Designing a minibinder for a bacterial STAS-like domain protein

A tyrosine near the start of a helix is the landmark of this site on the target, a bacterial STAS-like domain-containing protein. A second helix offers a pair of serines, and lysine and arginine side chains add positive charge.

Target sequence: MITVHLVLPKDSSGIAGYQFGKGIYTEQVEPKYLNKSEELTIVFPDFIERVASSFVQGFFSILIEEIGYEEVKKRVNVKMKNNQLVTLFWDRLY

Starting binder, 86 residues: HISKEERREMAKEIIEALEEAKKRYEERGNREFAEMAKFIIKDVVTDPEDLGREYLLDILSLFEPFLKSDDPRFKRGSEYAKELLQ

This is the structural model for those sequences.
């Protein structure tokens, strides 16, 4: 299991942006997640209260291309401020 | 400077321009920018009044090749996004 604690700008409680999301993945996750058969846990800072579809799709764009939507849902765990946000996060993937 | 009502009206126009941009990127084979447009549209539809800084930058990137086109919505949408980024 690989666990990555995302470092995000503290000046906003909401995150959006396709290119921004892809950048966070390539800079903070991709170097640590080399064996794609392992489970991945992504931990968002507690100050994040909102996540836009553009961010989620950009963030996962490379991984989806490599292993597909179904494998992303199976292998990736997301931890956020509360379970309601986690549910909303996964709703953004579709 | 910009009212909620003006933001909603500009958001509708931006969505239309994004749909056209998406179509043009699909025709050119740029799948990534077509996908970016798709998901920015979804975000603007969800919350047309709260256009976050990062996807305003995405909008500017998406519209750049079309600023001199016959469709004036790309230029108007870009000018609006720049104003919101101030």

All structures and outcomes here come from prediction, and none has been measured. The binder meets the target mainly through its helices 2 and 3. Each mutant carries substitutions in the binder and is compared with the parent, the best design so far.

What do F39T and Y55L do together? F39, in helix 2, rests against target S54 and Q57, and Y55, in helix 3, against target A16.

Result: The pair is computed to be favorable and is carried forward. T39 meets target S53, S54 and Q57, while L55 grazes target G17 and S54. Binder D58 and S61 lose hydrogen bonds to target Q19, so the contacts offer no clear reason for the gain.

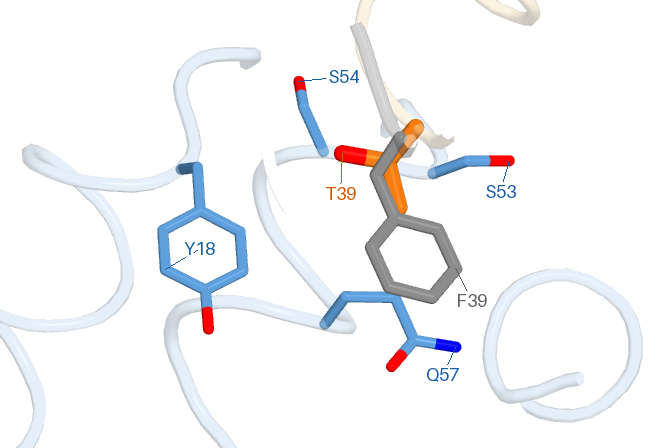
F39T is shown with the old side chain gray, the new one orange, and target Y18, S53, S54 and Q57 blue. These views use one predicted model apiece and draw its polar contacts as dashes; the description keeps to bonds found in a majority of the models.

What if T39F restores the ring where threonine touches target S53, S54 and Q57?

Result: The reversal is computed to be favorable and gives the next parent. F39 contacts target S54, Q57 and Y94, although binder D43 loses touch with target A52. The ring may fill this spot better in this parent. Only Y55L now differs from the start, so it is beneficial by itself in the predictions.

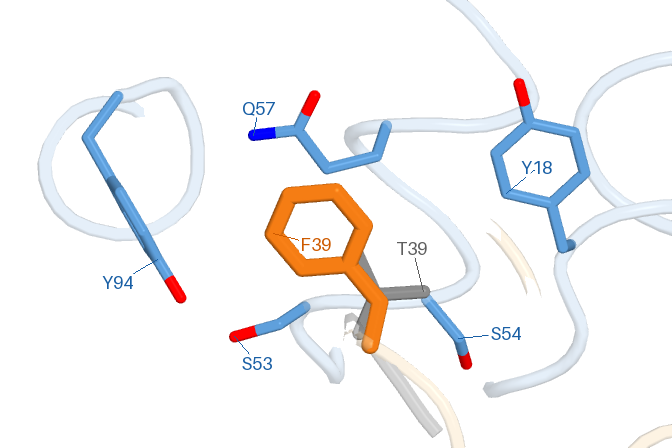
T39F is shown with target Y18, S53, S54, Q57 and Y94.

How does G52A fare, at a binder loop glycine with no lasting target contact?

Result: Computed to be favorable, the alanine stays. It brushes target A16, and binder D43 gains contact with target A52 and S53, while binder F39 and K42 let go of target Y94. Alanine restricts the backbone more than glycine does, which may steady the loop.

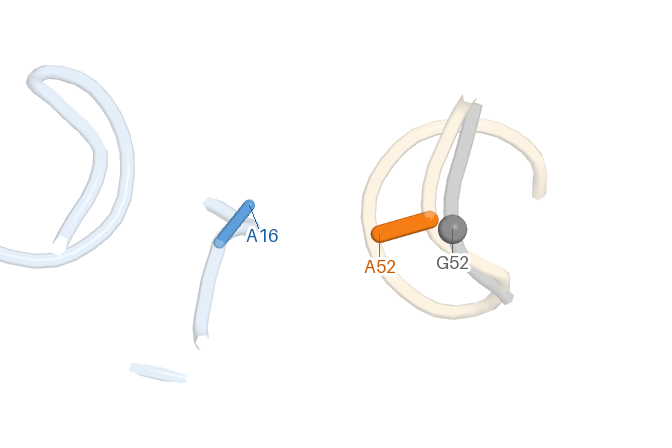
G52A is shown beside target A16.

What follows from E35I, where the helix 2 glutamate has no regular partner on the target?

Result: This substitution is computed to be favorable and joins the parent. I35 touches target Y18 only lightly. A nonpolar neighbor may suit that ring better than a charged one.

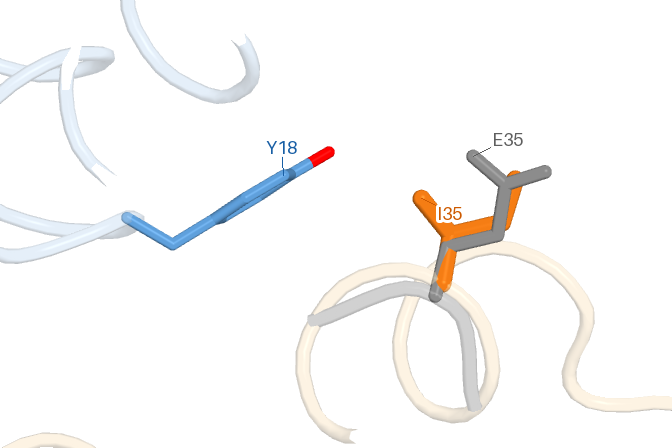
E35I is shown beside target Y18.

What does E32A do? In helix 2, E32 lies against target Y18, hydrogen bonds to it and forms a salt bridge with target K22.

Result: The mutant is computed to be strongly unfavorable and is set aside. No reliable binding arrangement is predicted, probably because a methyl group can supply neither the hydrogen bond nor the charge.

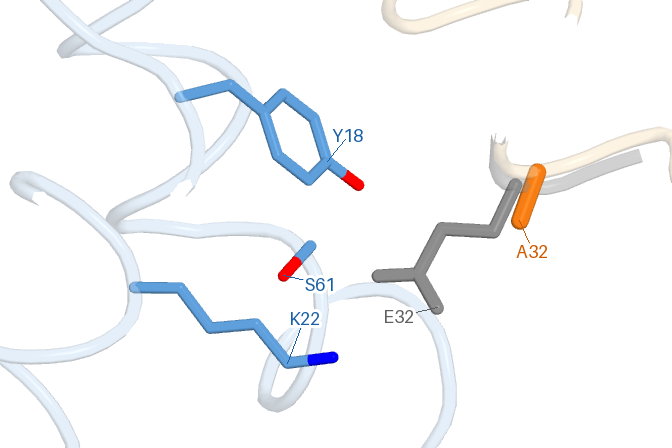
E32A is overlaid on the parent's pose, with target Y18, K22 and S61.

How do F33K and T46E act together, when neither original helix 2 residue consistently touches the target?

Result: The combination is computed to be neutral, so the parent stands. E46 forms a salt bridge with target R92, binder D43 gains contact with target S54, and K33 finds no steady partner. An added salt bridge does not guarantee a better design.

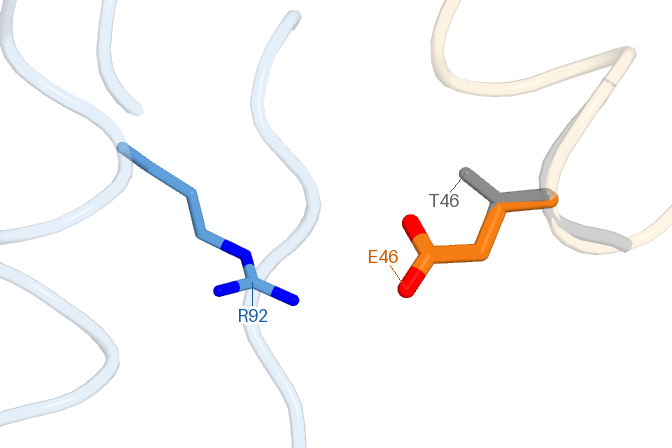
T46E is shown with target R92.

What if T46E is paired with I40T? In helix 2, I40 grazes target S54, while T46 has no lasting contact.

Result: This pair is computed to be favorable, and both substitutions are kept. E46 again pairs with target R92, and T40 still grazes target S54. Binder K42 and D43 gain contact with target S53 and S54, respectively. A smaller, polar residue may fit better beside the serines, but neither substitution is tested alone.

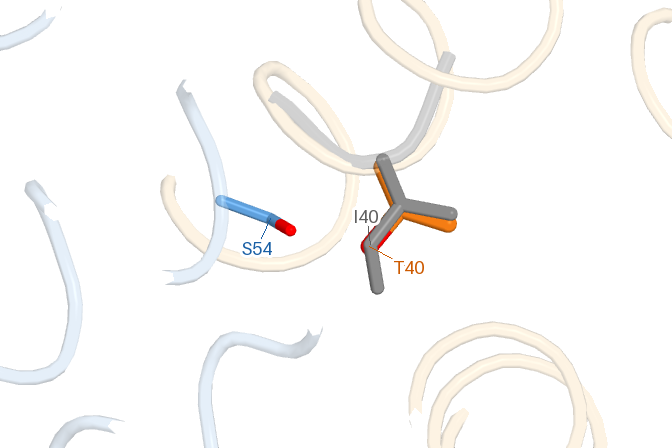
I40T is shown beside target S54.

What does F39T do in this parent, where the ring lies against target S53, S54 and Q57?

Result: The change is computed to be neutral, and F39 remains. T39 touches the same residues plus target Y94. Binder I35 gains contact with target Q57, while binder K42 leaves target S53. The ring's earlier advantage seems to depend on the surrounding sequence.

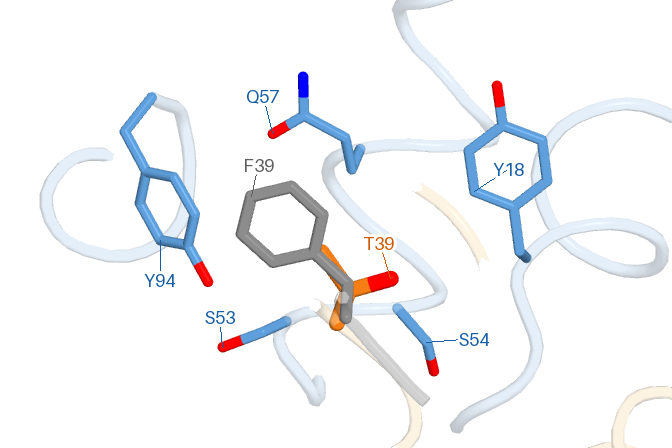
F39T is shown with target Y18, S53, S54, Q57 and Y94.

What comes of T40L and K42L in helix 2? T40 lightly touches target S54, and K42 leans on target S53.

Result: Together they are computed to be strongly unfavorable, and neither is kept. L40 retains the light contact, but L42 has no steady one. Leucines may suit this polar patch poorly, though either substitution could be responsible.

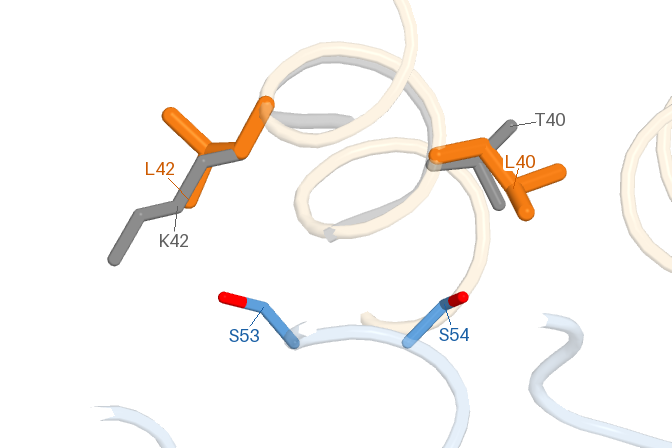
K42L and T40L are shown with target S53 and S54.

What is the effect of D43A? This helix 2 aspartate hydrogen bonds to the backbone of target S53 and S54, and to the side chain of that S54.

Result: Alanine is computed to be strongly unfavorable, and the binder cannot be placed with confidence. D43 stays. Its carboxylate likely anchors the binder by accepting hydrogen bonds from backbone NH groups exposed at the start of the target helix.

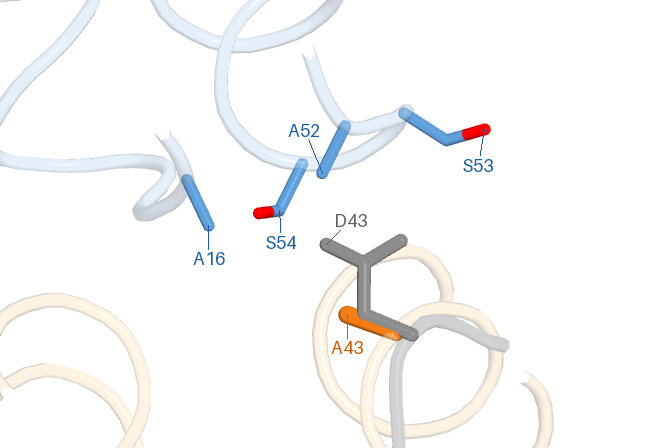
D43A is overlaid on the parent's pose, with target A16, A52, S53 and S54.

And D43K, which puts a long, positive side chain in place of the aspartate bonded to those serines?

Result: It too is computed to be strongly unfavorable, with no dependable complex, and is dropped. Lysine cannot accept those hydrogen bonds, which suggests that polarity alone is not enough.

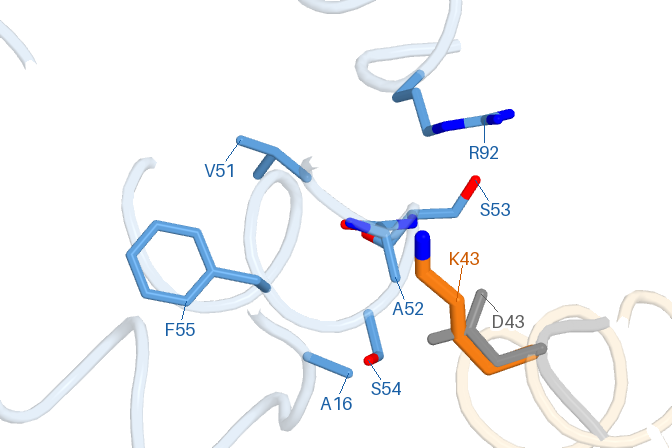
D43K is overlaid on the parent's pose, with target residues including A52, S53, S54 and R92.

How does D58L fare? In helix 3, D58 sits against target G17, Y18 and Q19 and hydrogen bonds to the backbone of the latter two.

Result: Leucine is computed to be strongly unfavorable and leaves the binding mode uncertain, so D58 stays. The two side chains branch similarly, so the likely loss is the carboxylate's grip on the target backbone.

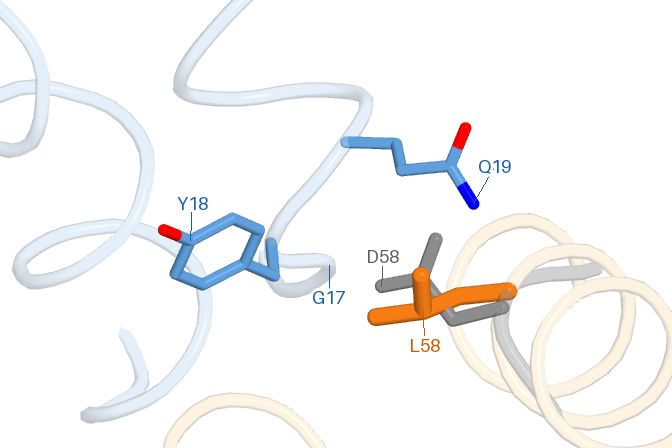
D58L is overlaid on the parent's pose, with target G17, Y18 and Q19.

What happens with E46K and E54D? E46 forms the salt bridge to target R92, and E54, in helix 3, rests on target F20.

Result: Computed to be strongly unfavorable, this mutant has no convincing placement and is discarded. Lysine may repel target R92, and the shorter aspartate may fall short of target F20, but the effects cannot be separated.

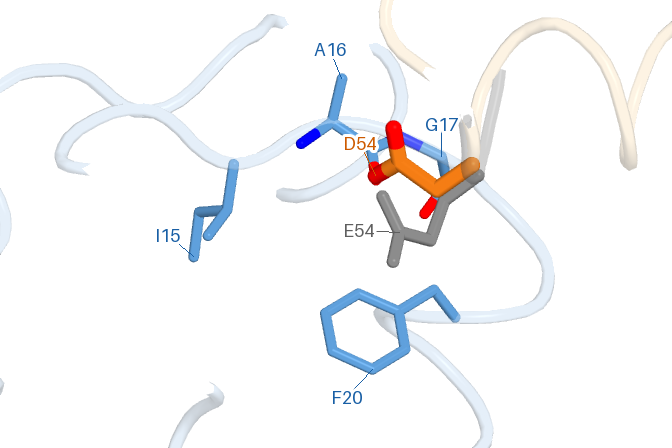
E54D is overlaid on the parent's pose, with target I15, A16, G17 and F20.

What does E32W do, exchanging the glutamate that engages target Y18 and K22 for an aromatic residue?

Result: The exchange is computed to be strongly unfavorable, and no trustworthy complex emerges. E32 remains. Since small and large replacements both fare badly, its charge and hydrogen bonding probably matter more than bulk.

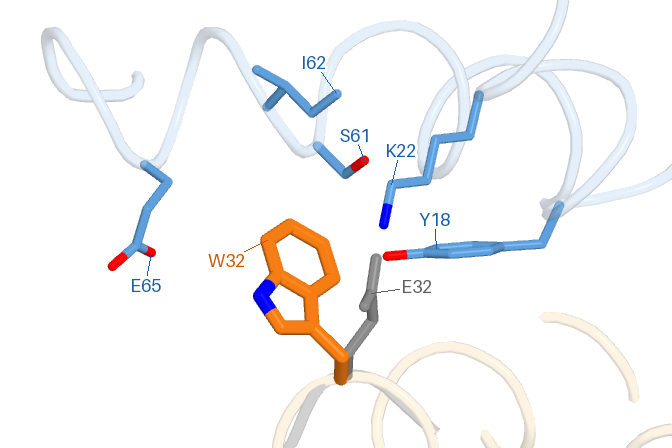
E32W is overlaid on the parent's pose, with target Y18, K22, S61, I62 and E65.

What about E46D with D58M? E46 pairs with target R92, while D58 bonds to the backbone of target Y18 and Q19.

Result: The pair is computed to be strongly unfavorable, leaving the binder's position unresolved, and is not kept. Losing the D58 hydrogen bonds would fit the D58L outcome, although shortening E46 may contribute.

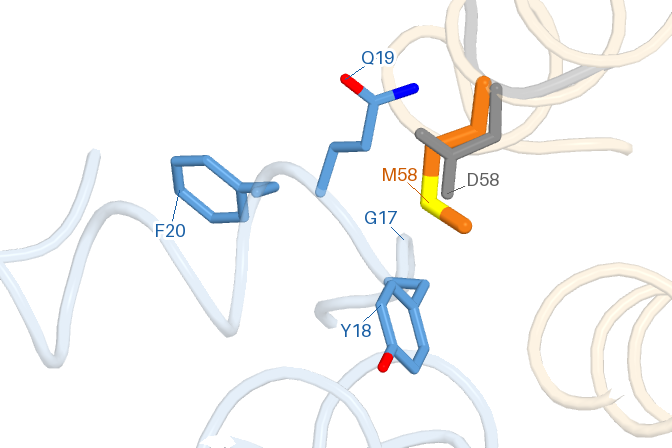
D58M is overlaid on the parent's pose, with target G17, Y18, Q19 and F20.

What does I35V do, trimming a side chain that just reaches target Y18?

Result: Valine is computed to be neutral, so I35 stays. V35 brushes target Y18 and Q57, suggesting that either branched, nonpolar residue serves here.

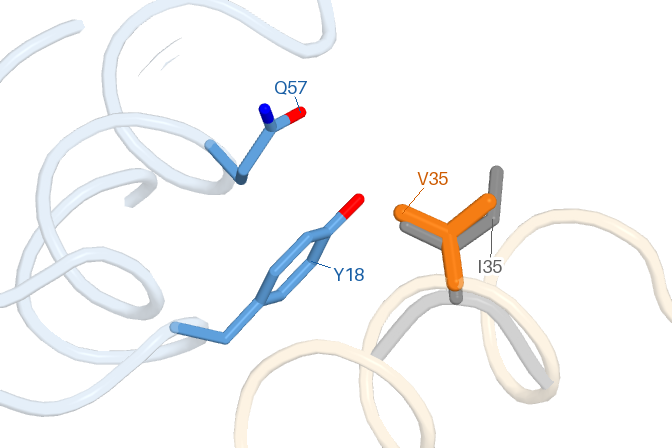
I35V is shown with target Y18 and Q57.

The best design overall carries E35I, I40T, T46E, G52A and Y55L. It is computed to be far more favorable than the start, with a confidently predicted interface.

Final sequence: HISKEERREMAKEIIEALEEAKKRYEERGNREFAIMAKFTIKDVVEDPEDLARELLLDILSLFEPFLKSDDPRFKRGSEYAKELLQ

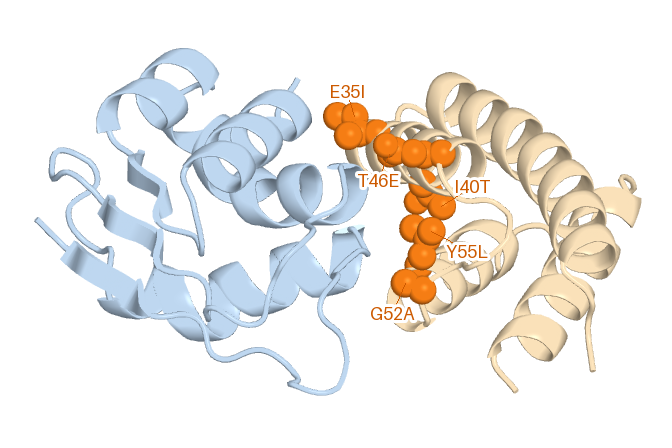
The final complex is shown with the target pale blue, the binder pale orange and side chains that differ from the start as orange spheres.

Against this target, the predictions favor well-placed acidic side chains. Binder D43 bonds to the backbone of target S53 and S54, binder D58 to that of target Y18 and Q19, and binder E32 engages target Y18 and K22. Binder E46 and D47 add salt bridges to target R92 and R50, and binder M36, E54 and S61 line the target's Y18 to F20 stretch, though none of these is tested alone.

Around that core, the predictions favor isoleucine or valine at binder position 35, alanine at 52, leucine at 55, and threonine at 40 alongside E46. Position 39 accepts phenylalanine or threonine in the final setting. They argue against removing the carboxylates at 32, 43 or 58, placing leucines at both 40 and 42, or combining a positive charge at 46 with a shorter acid at 54.